# A nanobody on the helical face of NusB

Let's begin with the surface our nanobody covers: a group of helices displaying leucine, methionine and aromatic side chains, along with polar residues and an acidic stretch that runs into a loop. It belongs to the transcription antitermination protein NusB from a Rhodospirillaceae bacterium.

The target: MTQQNEKATGGSFAAKRLTRLVAVQALYQASYDEEDLGTILKRCLSESDAILNDEESGGERIGEKPDAQLLSQITQGVTQHRAALEEILAGALSEKFSAGRMEILLKTILLAGVFELHHHAEIPAGVIISDYVDVTHAFFNTKEPGLVNAVLDRLAKALRS

The starting nanobody: QVQLVESGGGLVQPGGSLRLSCAASRSIRGFIRMGWYRQAPGKERESVASHFPLFFSDYADSVKGRFTISRDNAKNTVYLQMNSLKPEDTAVYYCTTRRYVTLEESWGQGTQVTVSS

Numbering is sequential along each chain and follows no antibody scheme. Structures and outcomes are computed rather than measured, with each effect drawn from comparing predicted interfaces. We judge each mutant against the reference, the best design so far.

## F52G + Y100S

We remove two rings from the nanobody. Phe52, in CDR2, rests on NusB's Met102 and Phe139. Tyr100, in CDR3, touches the target's Leu18, Leu21 and Ile51 and hydrogen-bonds to its Ser48.

The mutant comes out far behind in the prediction, with no reliable placement on NusB. Lost packing is the likely cause, though we cannot separate the two mutations.

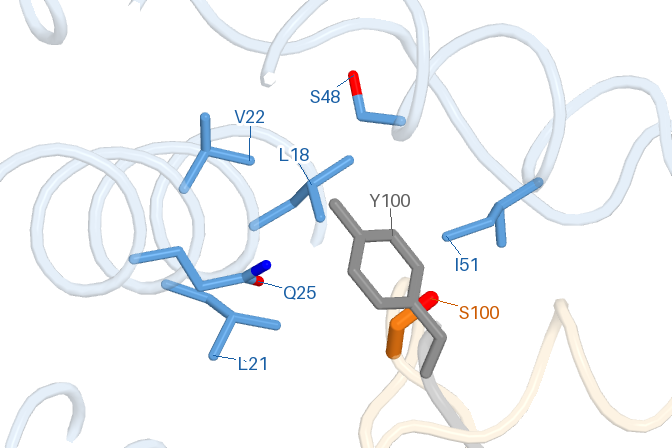
Y100S beside target Leu18, Leu21, Ser48 and Ile51, with the old side chain gray, the new one orange and target residues blue. Dashes in these pictures mark polar contacts in a single prediction; some don't hold up in repeat predictions, and the text doesn't count them.

## F55L + D58Y

In CDR2, Phe55 lies against the target's Gln25, Tyr28, Leu105 and Phe139, while Asp58 touches target Met102.

This pair is expected to reduce affinity. Both new side chains keep the same partners, so the contacts don't tell us why.

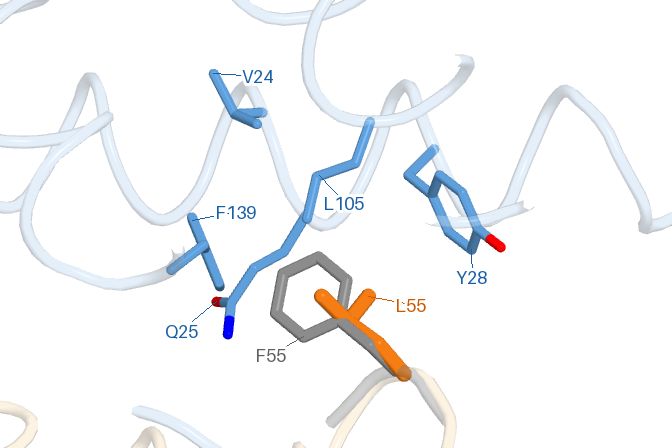
F55L among target Gln25, Tyr28, Leu105 and Phe139.

## F52D

Now only Phe52 changes, the nanobody's ring over target Met102 and Phe139.

Predicted affinity falls sharply, and no dependable complex emerges. A short, charged side chain probably suits this oily patch poorly.

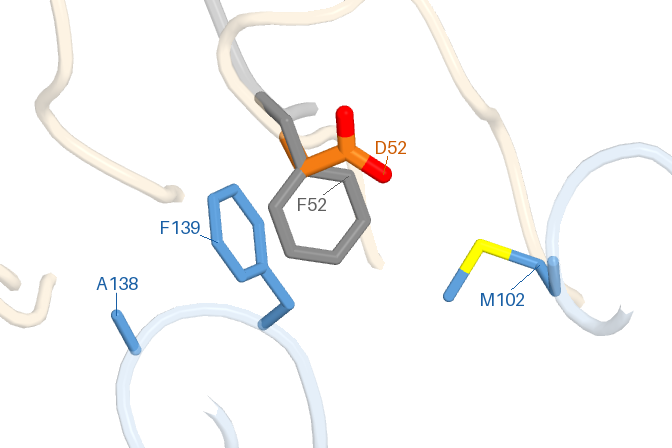
F52D facing target Met102, Ala138 and Phe139.

## S27K + F52L + R98Q

Here that ring becomes leucine. We also replace Ser27 in CDR1, which hydrogen-bonds to target Asp54, and Arg98 in CDR3, which touches NusB's Ala138 and hydrogen-bonds to its His137 backbone and Asn141.

In the prediction, the mutant trails badly. Its position is uncertain, and any of the three mutations could be responsible.

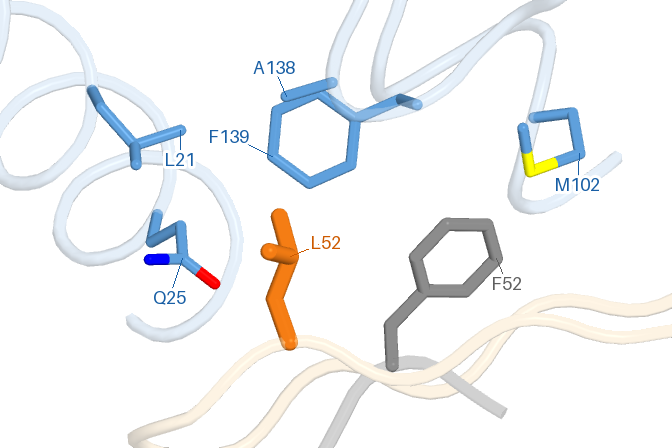
F52L near target Met102, Ala138 and Phe139.

## L54I

CDR2's Leu54 leans on target Gln25 and Glu47, with a backbone hydrogen bond to target Gln29. What does its isomer do?

It is expected to reduce affinity greatly. Ile54 keeps only the Gln25 contact, perhaps because branching next to the backbone disturbs the loop's fit.

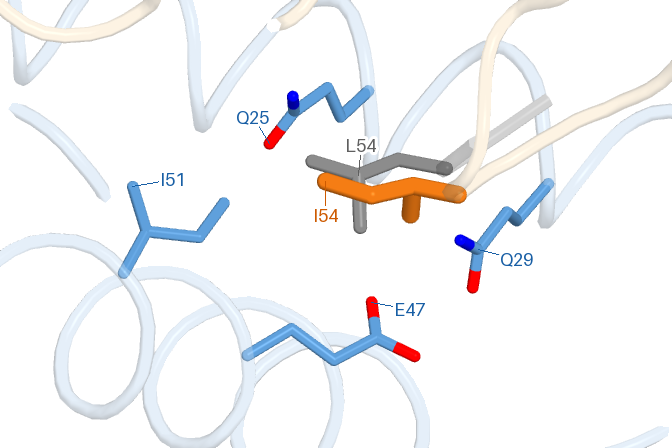
L54I with target Gln25, Gln29 and Glu47.

## F55L

We return to the nanobody's Phe55, against target Gln25, Tyr28, Leu105 and Phe139, and change it alone.

The mutant comes out ahead in the prediction and becomes the reference. Leu55 keeps those partners. Elsewhere, nanobody Arg29 gains a salt bridge to target Glu47 and Ile32 reaches target Leu21, although Leu54 leaves target Gln25. The smaller side chain may let the loops settle better, which points to D58Y as the earlier liability.

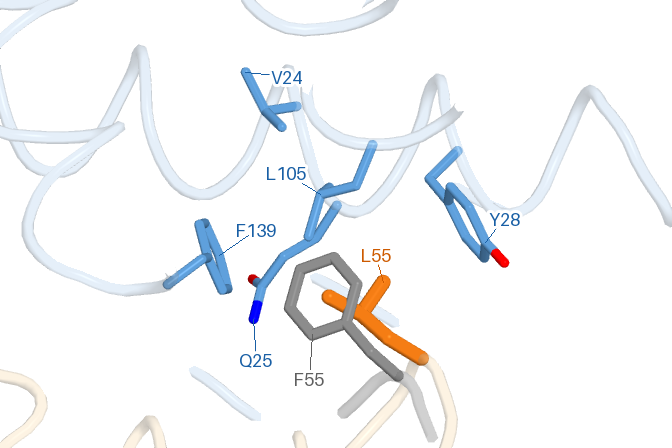
F55L surrounded by target Gln25, Tyr28, Leu105 and Phe139.

## R29K + T102V

Arg29 in CDR1 now pairs with target Glu47, while Thr102 in CDR3 has no lasting contact.

The prediction puts this mutant behind. Lys29 merely grazes target Ala50, Val102 still has no steady partner, and the nanobody's Arg26 and Arg99 lose salt bridges to target Glu60. Positive charge alone may not suffice at position 29, though T102V could contribute.

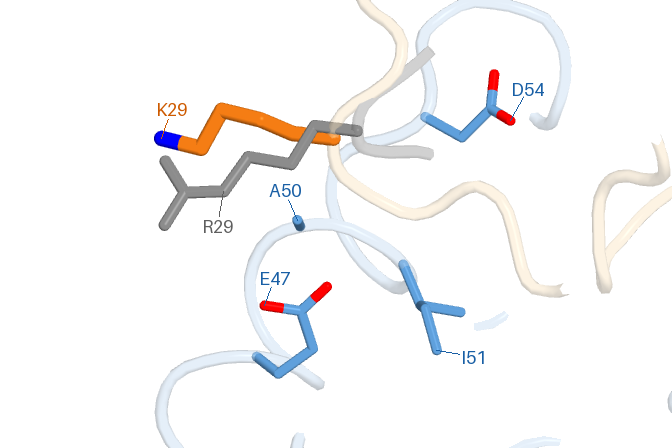
R29K near target Glu47 and Ala50.

## S57N + R99D + Y100L

CDR2's Ser57 has no regular partner. In CDR3, Arg99 pairs with target Glu55 and Glu60, and Tyr100 hydrogen-bonds to target Ser48 amid hydrophobic contacts.

A large loss of affinity is expected. Asn57 remains unengaged, Asp99 pairs with target Arg61, and Leu100 keeps the hydrophobic contacts but loses Ser48. That missing bond, or an acid facing an acidic region, may be the cost.

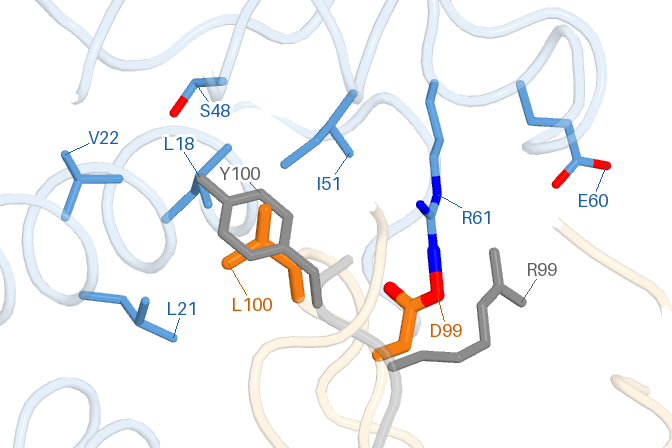
Y100L and R99D with target Leu18, Ser48, Glu60 and Arg61.

## F52L + V101A

The nanobody's Phe52 spans target Met102 and Phe139, while Val101 in CDR3 just brushes target Leu52 and Glu55.

This mutant falls behind in the prediction. Ala101 gains packing and a backbone hydrogen bond with target Glu55, but the new leucine misses target Met102, and nanobody Ile32 loses target Leu21 and Phe139. Thinner hydrophobic packing plausibly outweighs the gains.

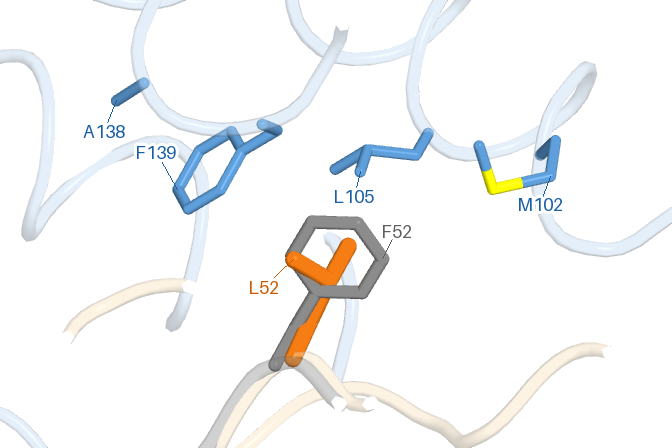
F52L beside target Met102, Leu105 and Phe139.

## I32V + P53S + Y100R

All three CDRs change. Ile32 touches target Leu21, Ala138 and Phe139, Pro53 skims target Gln25, and Tyr100 sits among target Leu18, Leu21, Ser48 and Ile51.

Together, the mutations are expected to enhance affinity, and all join the reference. Val32 gives up Ala138, Ser53 makes a backbone hydrogen bond to Gln25, and Arg100 loses Leu21 but preserves the Ser48 bond. Nanobody Arg29 also gains packing, while salt bridges to target Glu55 disappear. The loops may sit better, but no single mutation can take the credit.

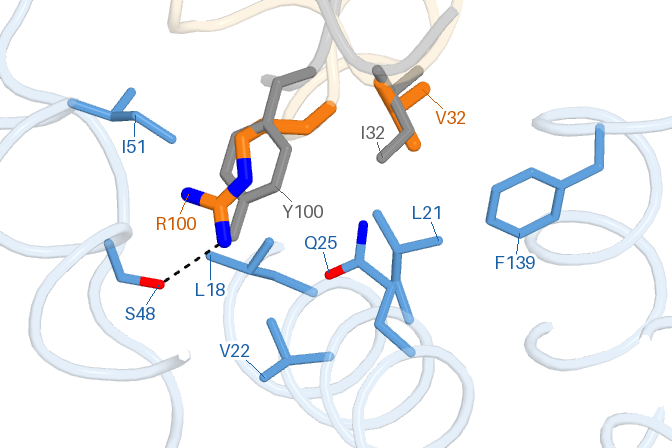
Y100R and I32V with target Leu18, Leu21, Ser48, Ile51 and Phe139.

## S53N + L55Y + R99I

The nanobody's Ser53 bonds to target Gln25, Leu55 nestles by target Tyr28, Leu105 and Phe139, and Arg99 pairs with target Glu60.

The prediction leaves this mutant far behind. Asn53 still bonds to Gln25 and Ile99 finds target Ile62, but Tyr55 loses its packing and only skims target Glu47. A larger, hydroxyl-bearing ring probably fits poorly there.

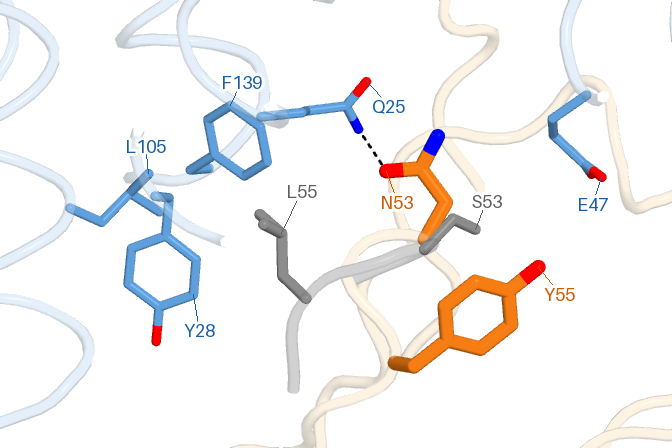
L55Y and S53N near target Gln25, Tyr28, Glu47 and Phe139.

## R29Y + R33K + F56L

In CDR1, Arg29 pairs with target Glu47 and Arg33 hydrogen-bonds to target Asn141. CDR2's Phe56 contacts the target's Tyr28, Arg101, Met102 and Leu105.

Expected affinity drops steeply. Without a trustworthy complex, we can only suspect that too many anchors change at once.

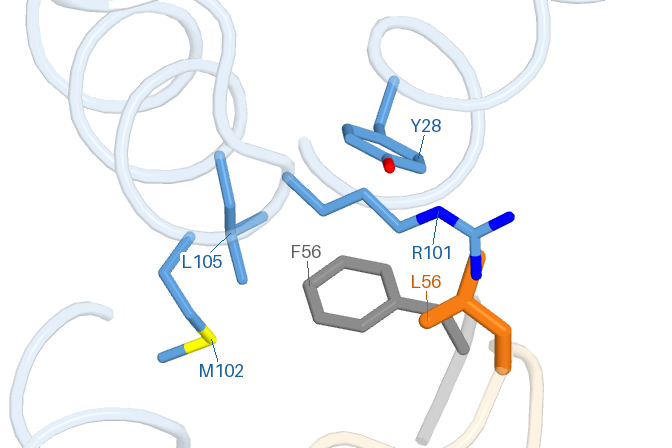
F56L, laid onto the earlier design's pose, beside target Tyr28, Arg101, Met102 and Leu105.

## L54M + R99N

The nanobody's Leu54 rests against target Gln25 and Glu47, and Arg99 holds its salt bridge to target Glu60.

This pair moves ahead in the prediction, giving us a new reference. Met54 keeps its contacts, including the backbone bond to target Gln29, and adds target Cys44. Asn99 only brushes target Ile62, so that salt bridge appears dispensable. Methionine's unbranched reach may help, though neither mutation is tested alone.

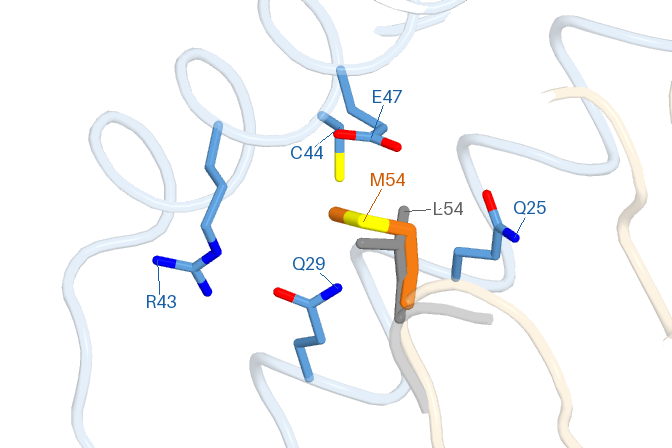
L54M among target Gln25, Gln29, Cys44 and Glu47.

## G30P + S53R + R98G

CDR1's Gly30 lightly touches target Ile51 and Glu55. The nanobody's Ser53 bonds to target Gln25, and Arg98 lies on target Ala138.

This combination is expected to reduce affinity severely, and no convincing arrangement emerges. Altered backbone flexibility, crowding and lost packing are all possible causes.

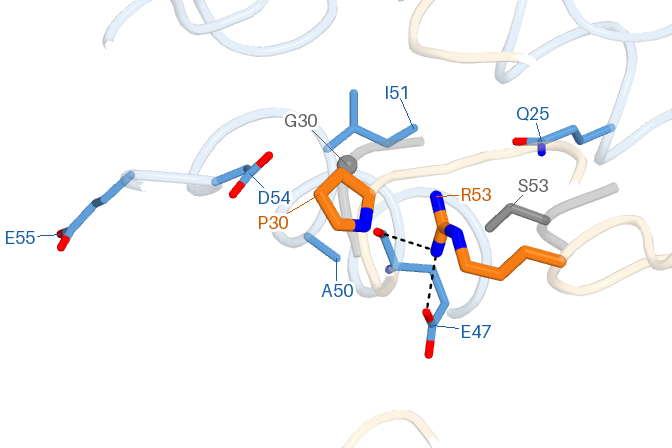
S53R and G30P near target Gln25, Glu47, Ile51 and Glu55.

## G30Y

The nanobody's Gly30, scarcely in contact with target Ile51 and Glu55, now receives a large ring.

It comes out behind in the prediction. Tyr30 reaches target Ile51 and Ile62, but nanobody Arg29 loses packing and Arg33 loses its bond to target Asn141. The added bulk seems to displace useful neighbors.

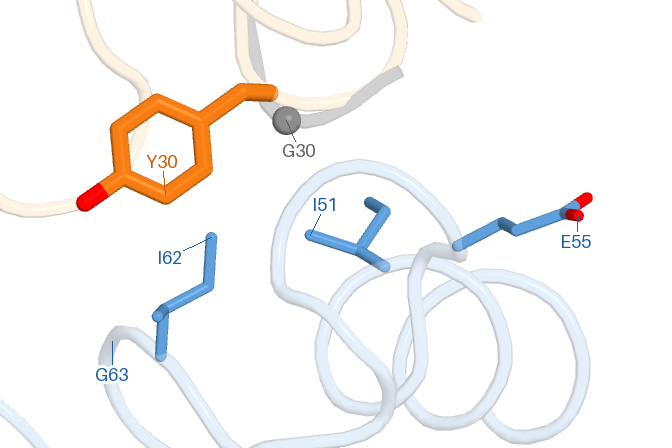
G30Y beside target Ile51, Glu55 and Ile62.

## What NusB wants from a binder

Our best design carries I32V + P53S + L54M + F55L + R99N + Y100R. It comes out far ahead of the start in the prediction, with a confidently modelled interface.

Its sequence: QVQLVESGGGLVQPGGSLRLSCAASRSIRGFVRMGWYRQAPGKERESVASHFSMLFSDYADSVKGRFTISRDNAKNTVYLQMNSLKPEDTAVYYCTTRNRVTLEESWGQGTQVTVSS

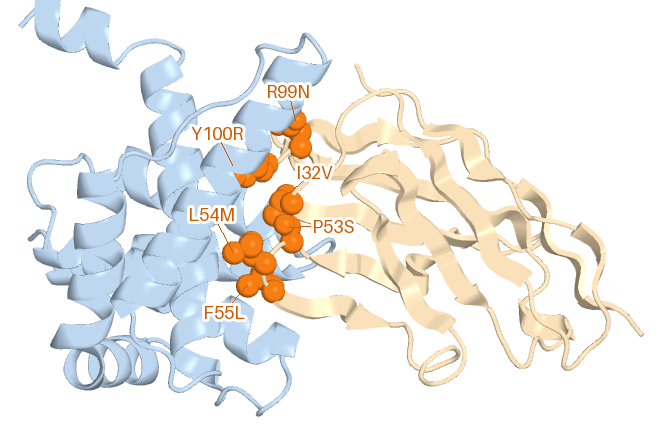
The whole final complex, with NusB pale blue, the nanobody pale orange and side chains that differ from the start as orange spheres.

The predictions favor a hydrophobic CDR2 over the target's Tyr28, Met102, Leu105 and Phe139. That means phenylalanine at 52 and leucine at 55, with Phe56 retained, though never tested alone. Beside them, serine at 53 and methionine at 54 accompany backbone bonds to target Gln25 and Gln29.

Around this core, the favored design has arginine at 29 for target Glu47, a small hydrophobic residue at 32, and Arg33 and framework Tyr37 bonding to target Asn141. Position 100 appears to want a long side chain that both packs and hydrogen-bonds to target Ser48.

The predictions discourage shrinking or charging nanobody position 52, isoleucine at 54 and a bulky ring at 30. Tyrosine at 55 or 58 and aspartate at 99 also look unfavorable, although we see them only in combinations.